# An antibody against a transposase helix-turn-helix domain

A binder for this site has to cover aromatic and aliphatic side chains on a set of helices while also accommodating charged groups and loop backbone nearby. Burying hydrocarbon is generally favorable, but a polar group stripped of water needs a new partner. The target comes from a Cyanophyceae protein containing a putative transposase helix-turn-helix domain, and the binder is an antibody Fv.

Target sequence: MAKHAGYARFVFNWGLHLWRSAYEEGLKPNINSIKKVFTHYVKPQYPWMSELSSKVYQYAFINLGDAFKRFFKGISSYPII

Starting design: VH: EVQLVQSGAELKKPGESLKISCKASGYSFTKHAIVWVRQMPGEGLEWMGSIYPGDSETRYSLSFEGRVTFSVDKSTTTAYLQWSSLKVSDSAIYYCARLLNLAGFVFVLNPWGQGTLVTVSS VL: DIVMTQSPSSLSASVGDRVTITCRASQSLTYPPNWYQQKPGKAPKVLIYATDTLVSGIPSRFSGSGSGSHFTLTISSLQPEDFATYYCQEASRSGTITFGQGTKVEIK

Co-folded model of the target and the binder:
Amino acid sequence: MAKHAGYARFVFNWGLHLWRSAYEEGLKPNINSIKKVFTHYVKPQYPWMSELSSKVYQYAFINLGDAFKRFFKGISSYPII
Amino acid sequence: EVQLVQSGAELKKPGESLKISCKASGYSFTKHAIVWVRQMPGEGLEWMGSIYPGDSETRYSLSFEGRVTFSVDKSTTTAYLQWSSLKVSDSAIYYCARLLNLAGFVFVLNPWGQGTLVTVSS
Amino acid sequence: DIVMTQSPSSLSASVGDRVTITCRASQSLTYPPNWYQQKPGKAPKVLIYATDTLVSGIPSRFSGSGSGSHFTLTISSLQPEDFATYYCQEASRSGTITFGQGTKVEIK
């Protein structure tokens, strides 16, 4: 339980950091592309991530995407941790 | 606005020294590497090496190690490319670019400087 | 050292054609590659970053795909302003950077 919560928080924060950095640079970030970077390049480089359920990072990206949908509709503030 | 502005064109003779500049603005200069790229007439892009302004750590490509020197001045946010003794074969356009590091896993060259034409002839 | 091999080295095409440029790495990449466009007399500019993500202002006729060691840039309907040279680029974990040799796209 604690490992999964820490993993979810890490993935959410990493995805948010990449999104913010790209946005600030005018690179037009894309959540689906960021998820592909995670699955193809980040996850393979950290063996401990393969010991945890793939649903954890999948839900983290779903939650991140939903937070940005609400932000762009003007319903809530910019996503934060 | 993030910009890299390079020094003007140079006409030099073989054996002369040269130092060209790349002035960075609009971002935290110490957080991203500066990359130097050579483009010989009619040729493709060639990575010369990189310098990280935060600690002046350098990486040279094997083709350029010992041929050029990179440096930075943090107070003026300027990167430098330097030759101690130019050859005719150094005639090319030289670009600086920022190696943008996005979350430690995406590394893209953005922006690029406008290029500095270096002509070395007798 | 990674070698990035683009194919073709040059091509001649008409306005409206679908163009595909491939970039093959000598080994699987550790970071997602990028694509740059360079017009004569101009600095390169980033077109696509992280394999498939368009930079702001780049038309949707440009797309990227791939994984591992095989990557593609596609222009779905070539326009007059797309006649340029295209480069793929990787960055290694050791801090090296490699460009493909370039693909020149010319008017037929």

All structures and outcomes here are computed rather than measured, with the effect of each sequence change inferred from a predicted interface.

Binder residues carry HC or LC for the heavy or light chain and are numbered sequentially along each, while unprefixed residues belong to the target. Each variant is compared with the parent, the best design so far.

At the start, the third HC loop lies against W14, L18, V37 and Y41 and forms a salt bridge with E25. The LC meets L27, S33, K36, V37, Y41 and Q45.

## 1. HC L100I, LC Y31A, LC P32G

Consider these edits together. Relative to the parent, predicted affinity is greatly lowered, and no reliable pose emerges. In the parent, HC L100 rests against E25, LC Y31 grazes Y41 and Q45, and LC P32 covers V37 and Y41. Glycine removes proline's nonpolar ring and frees the backbone, a plausible cost, though the edits cannot be separated.

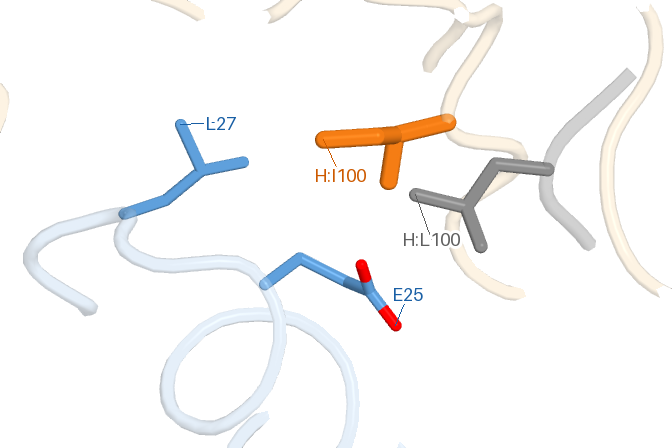
HC L100I beside E25 and L27, with the old side chain gray, the new one orange and target residues blue. Only one of the repeated predictions is pictured each time, with dashes for its possible hydrogen bonds; the text follows the consensus of the predictions, so the two can differ.

## 2. HC L100R, LC T30S, LC Y49L

Probably, these edits leave the binder holding the target far less tightly, as the model finds no convincing complex. LC Y49, a framework residue, lies against L27 and hydrogen-bonds to its backbone, which a leucine side chain cannot do. Arginine might have paired with E25, and serine could in principle keep the backbone bond from LC T30 to Q45, but neither can be assessed.

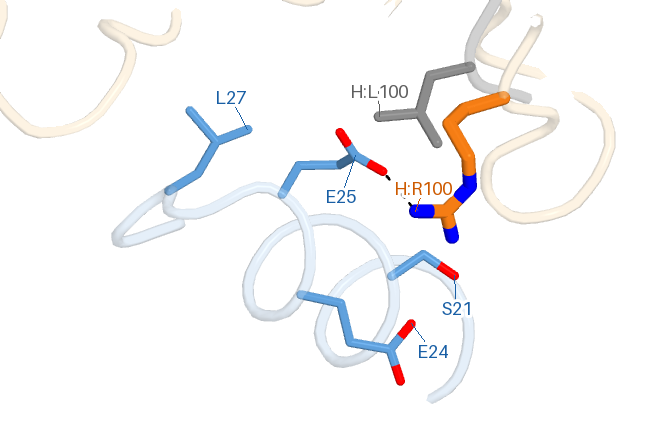
HC L100R with S21, E24, E25 and L27.

## 3. HC R98H, LC Y49K, LC A50K

This combination is expected to weaken binding severely, and its placement is uncertain. Histidine, shorter and mostly neutral, is a poor substitute in the salt bridge between HC R98 and E25. The lysines bring charge to positions facing nonpolar L27 and V37, where shedding water may go unrepaid.

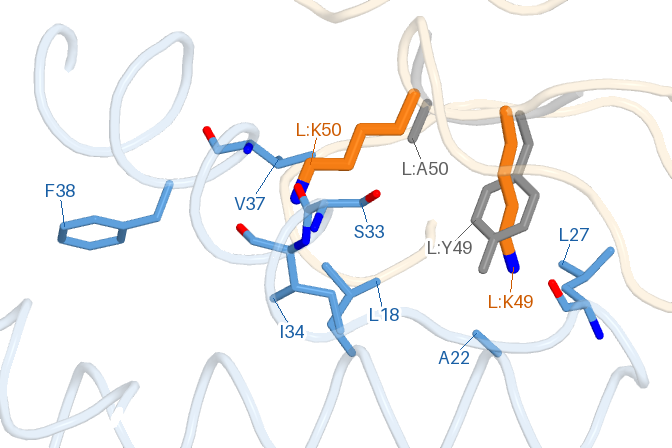
LC Y49K and LC A50K laid onto the parent's pose, with L18, A22, L27, S33, I34, V37 and F38.

## 4. LC Y31L, LC D52E, LC T96R

Take these three LC edits. Predicted affinity rises, and the variant becomes the parent. LC E52 keeps the aspartate's hydrogen bond to S33 and salt bridge with K36, and its longer chain now packs against both. That may explain the gain, although no variant isolates it. LC L31 only brushes Y41, LC R96 has no steady contact, and LC R93 loses its hydrogen bond to Q45.

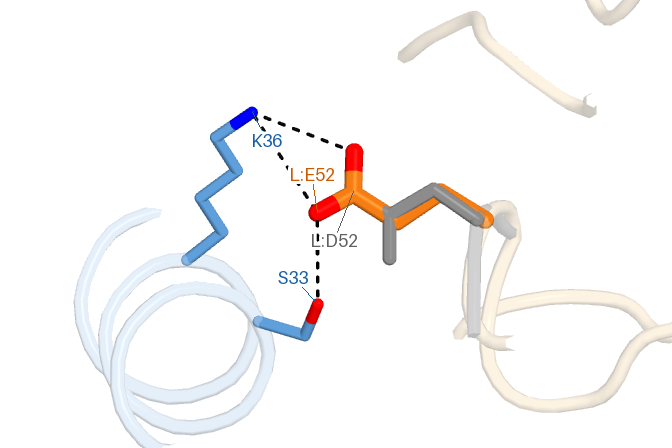
LC D52E with S33 and K36.

## 5. LC L31D, LC T51V, LC R93V

The predicted result is looser binding. LC V51 packs against Y41, which the threonine hardly reached, and LC S56 gains a backbone-to-backbone bond with G26. However, HC F105 loses Y41, and LC V93 gives up the arginine's light touch on Q45 and Y46. Disturbed packing around Y41, now with the charge of LC D31 nearby, may outweigh the additions.

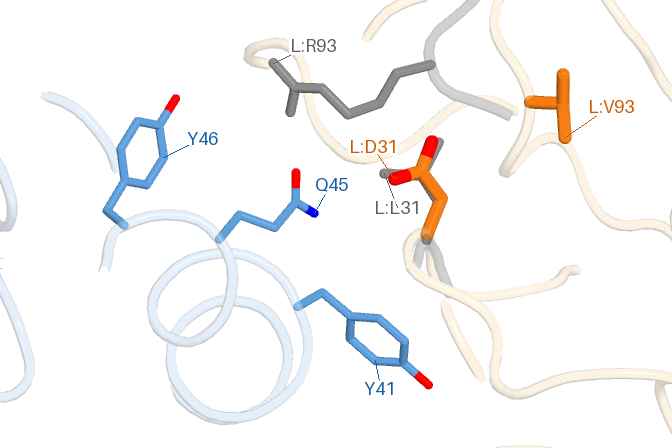
LC L31D and LC R93V with Y41, Q45 and Y46.

## 6. HC V108Y, LC P32E, LC S56K

These edits are expected to impair binding greatly, leaving no dependable pose. Glutamate puts a carboxylate where LC P32 meets V37 and Y41, a likely mismatch. Tyrosine adds bulk at HC V108, which skims L27, and lysine replaces LC S56, which hydrogen-bonds to the backbone of G26.

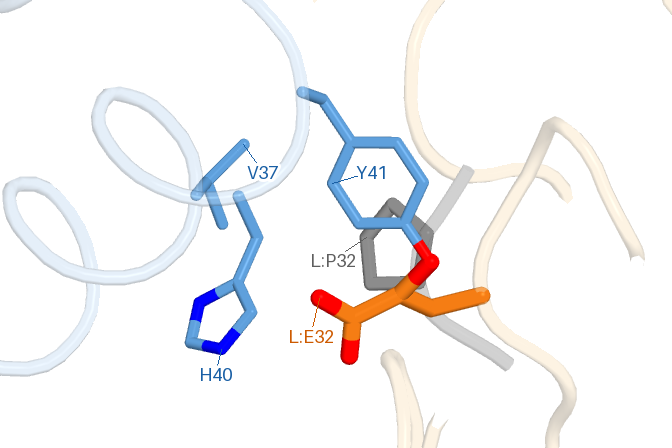
LC P32E with V37, H40 and Y41.

## 7. HC R98K, LC A50V, LC S56P

With this set, predicted affinity is neither appreciably raised nor lowered, so the parent stays. HC K98 preserves the E25 salt bridge, LC V50 packs against V37, and LC P56 trades a hydrogen bond for packing along G26, L27 and K28. LC R93 regains its bond to Q45. Meanwhile HC L102 loses L18 and HC A103 loses W14, so gains and losses may cancel.

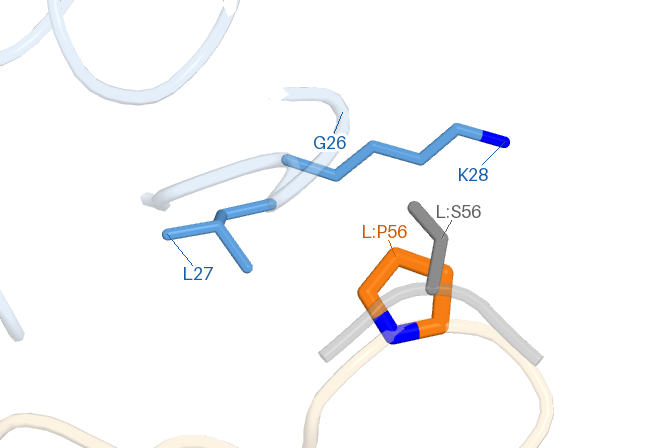
LC S56P with G26, L27 and K28.

## 8. LC L29I, LC Y49R, LC S56Y

By prediction, this variant binds far less tightly and has no well-defined pose. LC L29 makes only glancing contact with Y41, whereas the other edits replace residues bonded to the backbone at L27 and G26. Arginine can donate hydrogen bonds, but it may be too flexible and too charged to cover L27 as LC Y49 does.

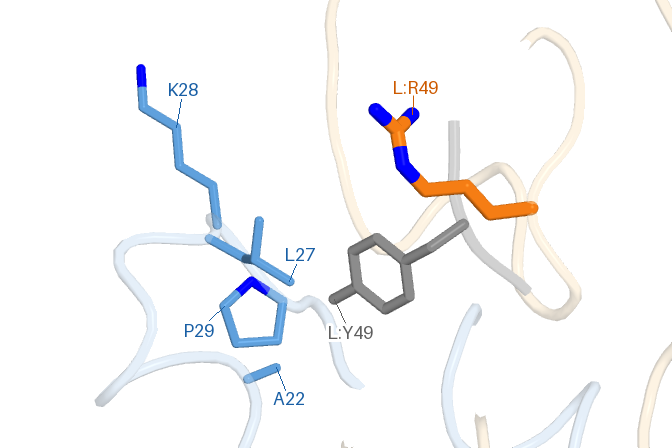
LC Y49R with A22, L27, K28 and P29.

## 9. HC L100I, HC F105H, LC L31I

These edits are expected to weaken binding. HC F105 spans W14, Y41, V42 and Y46, but the smaller, more polar histidine keeps only W14, adding a hydrogen bond to it. HC A103 also loses W14, and HC L102 loses L18. HC I100 reaches L27 as well as E25, and LC I31 still grazes Y41. New polar contacts from HC K31 to E24 and E25, and from HC H32 to E25, apparently cannot repay the lost packing.

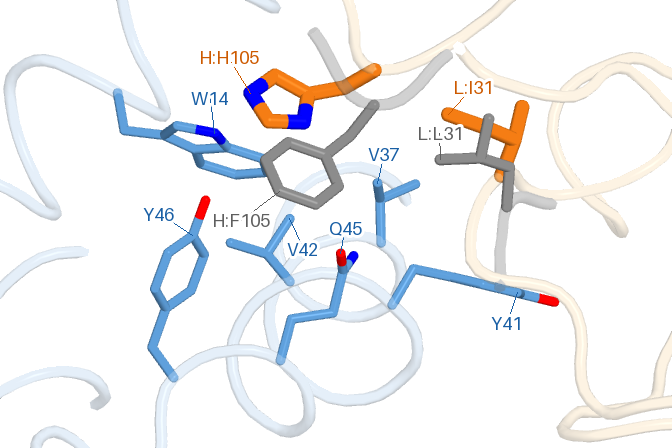
HC F105H and LC L31I with W14, V37, Y41, V42, Q45 and Y46.

## 10. HC L100F, LC T30D, LC P33Y

Here computed affinity falls steeply, and the complex cannot be placed with confidence. Aromatic rings replace HC L100, against E25, and LC P33, at the edge of Y41. Crowding or a change in loop shape is possible, as is a penalty for charge at LC T30, whose backbone bonds to Q45.

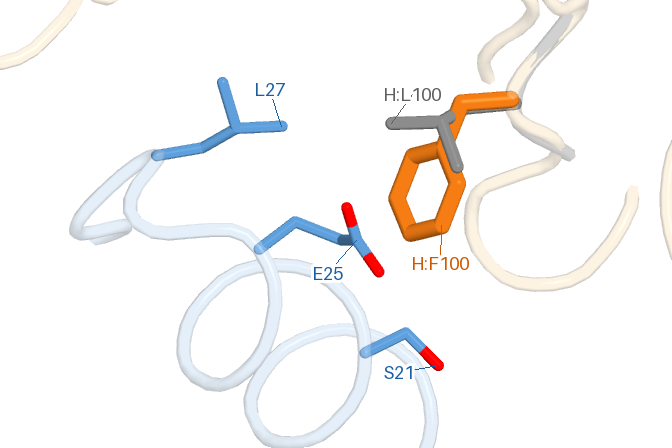
HC L100F with S21, E25 and L27.

## 11. HC V108F, LC P32W, LC S56A

The binder probably holds the target much more weakly, with no credible pose predicted. Tryptophan offers V37 and Y41 ample nonpolar surface but lacks the compactness and backbone restraint of LC P32, suggesting that shape matters here. Phenylalanine enlarges HC V108 beside L27, and alanine removes the LC S56 hydroxyl near G26, so the cause remains ambiguous.

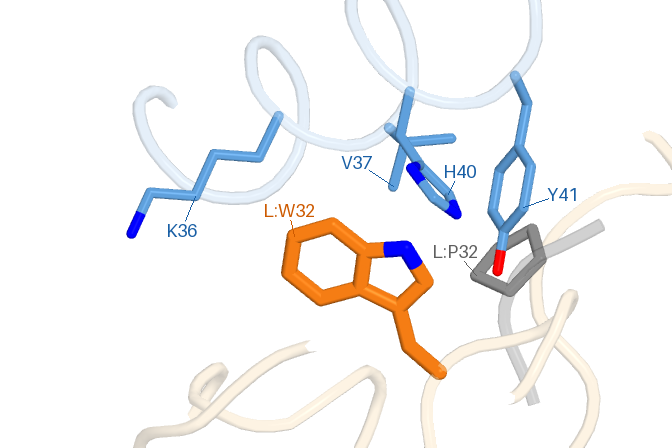
LC P32W with K36, V37, H40 and Y41.

## 12. HC V106Y, HC V108W, HC N110K

This trio is expected to weaken binding sharply, and no trustworthy complex results. In the parent, HC V106 fits against L18 and V37, HC V108 skims L27, and HC N110 lightly touches E25 and L27. Two large rings may overfill the space available to this loop, whatever attraction lysine offers E25.

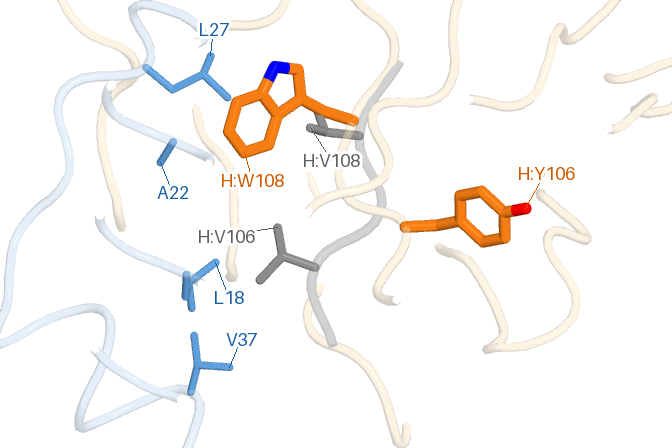
HC V106Y and HC V108W laid onto the parent's pose, with L18, A22, L27 and V37.

## 13. HC H32Y, HC G54S, LC V55T

Consider these substitutions. Predicted affinity is raised, and all three pass into the new parent. LC T55, similar in shape to valine, still packs against L27. HC Y32 just reaches E25, where histidine had no steady contact, and HC S54 stays clear of the target. Such small contact changes do not explain the gain.

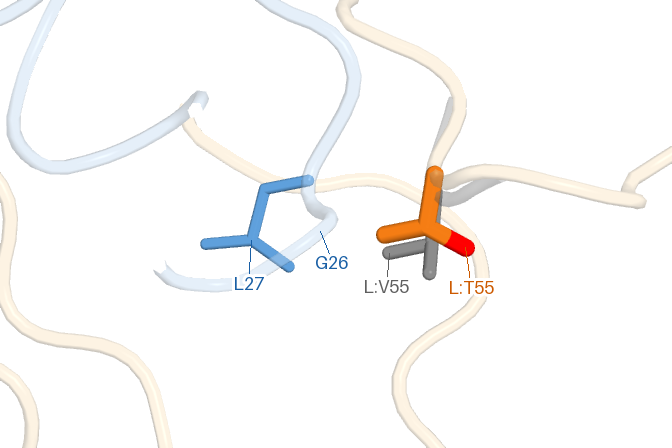
LC V55T with G26 and L27.

## 14. HC R98K, LC T51V, LC A91K

Modelled binding is about as tight as before, and the parent is retained. Lysine again maintains the E25 salt bridge, suggesting that either long cation serves. LC V51 packs against Y41, while LC K91 makes no lasting contact. Hydrogen bonds appear from HC Y32 to E25 and from LC Y49 to the K28 backbone, and HC L100 reaches L27, all without evident benefit.

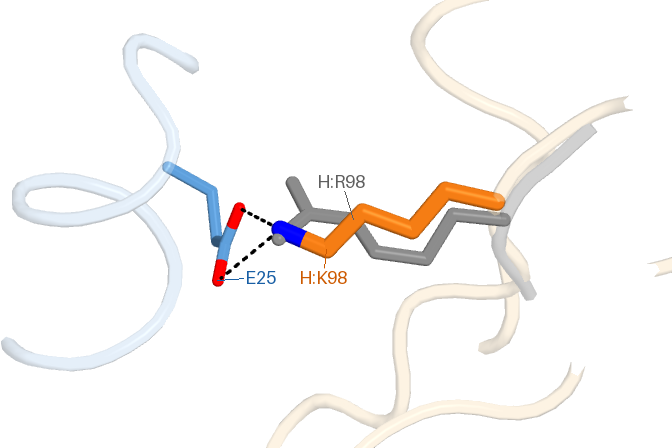
HC R98K with E25.

## 15. HC A103S, LC P33A, LC L54V

These edits are expected to reduce affinity. HC S103 retains alanine's backbone bond to W14 and its packing on W14 and L18. It adds hydrogen bonds to both their backbones and exchanges packing on H17 for another. Burying a hydroxyl may cost more than these bonds return. Alternatively, LC A33 may loosen its loop as it loses a faint contact with Y41. LC V54 still grazes L27 and K28.

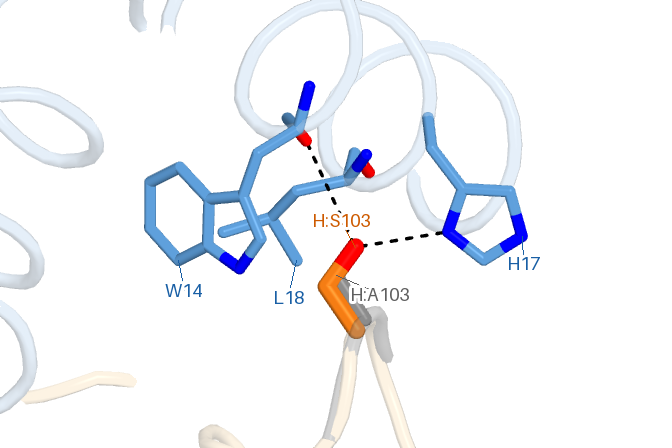
HC A103S with W14, H17 and L18.

## 16. HC Y52R, HC D55N, HC E57D

With these edits, predicted affinity rises, and the variant becomes the parent. None of the three positions contacts the target steadily, before or after, although HC L100 gains packing against L27. The loop becomes more positive, which could suit E24 and E25 at a distance, but the contacts establish no cause.

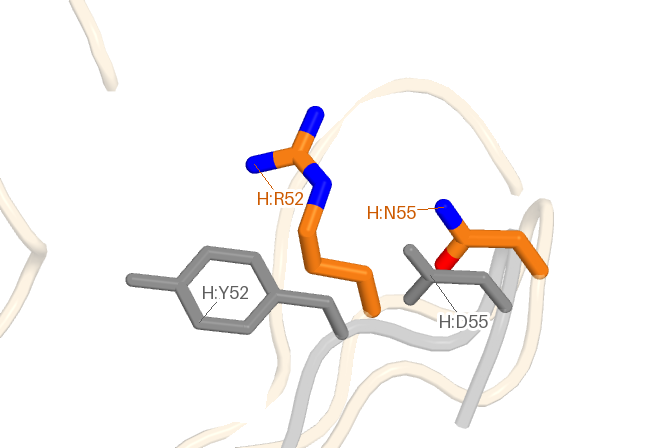
Close-up of HC Y52R and HC D55N, with no target residue near enough to draw.

## 17. HC A103Y, LC E52T, LC R93W

The model has this variant binding less tightly, so the parent stands. HC Y103 packs against W14, H17 and L18 but loses the backbone bond to W14. HC L102 and HC V106 lose L18, and HC F105 loses Y41, as though the ring displaces the loop. LC T52 keeps the S33 bond but forfeits the K36 salt bridge, and LC W93 has no steady contact. New contacts from HC K31 and HC Y32 to E25 do not appear to compensate.

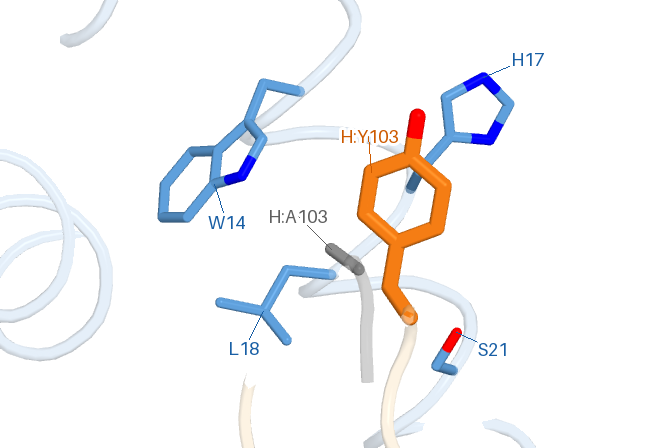
HC A103Y with W14, H17, L18 and S21.

## The resulting design

Variant 16 is the best overall, carrying the edits of variants 4, 13 and 16. It is predicted to bind far better than the starting design, with moderate confidence in its interface.

Final design: VH: EVQLVQSGAELKKPGESLKISCKASGYSFTKYAIVWVRQMPGEGLEWMGSIRPSNSDTRYSLSFEGRVTFSVDKSTTTAYLQWSSLKVSDSAIYYCARLLNLAGFVFVLNPWGQGTLVTVSS VL: DIVMTQSPSSLSASVGDRVTITCRASQSLTLPPNWYQQKPGKAPKVLIYATETLTSGIPSRFSGSGSGSHFTLTISSLQPEDFATYYCQEASRSGRITFGQGTKVEIK

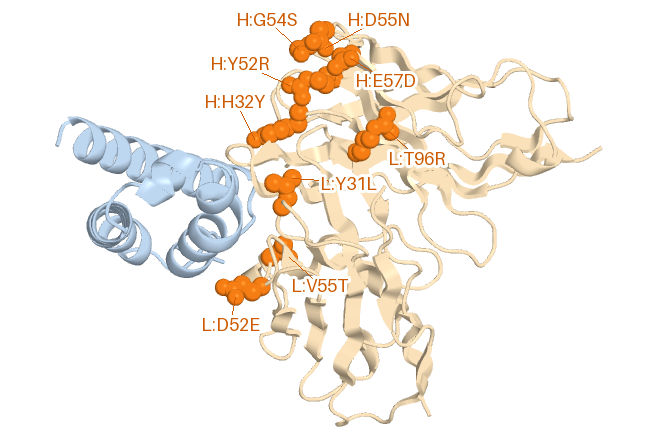
The final complex, with the target pale blue, the binder pale orange and side chains that differ from the start as orange spheres.

## What the target asks of a binder

The predictions favor a closely fitted nonpolar center: HC L102 and HC V106 against L18, small HC A103 with its backbone bonded to W14, and HC F105 spanning W14, Y41, V42 and Y46. They also favor keeping compact LC P32 against V37 and Y41, and LC Y49 both covering L27 and bonding to its backbone. Every variant replacing either of those two loses its pose, though always alongside other edits.

Around this center, the favored chemistry is arginine or lysine at HC 98 for E25, an aliphatic residue at HC 100, and glutamate at LC 52 for S33 and K36. LC T30, LC T53 and LC S56 supply hydrogen bonds to Q45, S33 and G26.

The predictions discourage aromatic bulk at HC 103, HC 106 and HC 108, charge against the nonpolar patches, and trading central packing for extra polar contacts. The improved variants all leave the sequence of the third HC loop intact and change residues at or beyond the rim of the interface.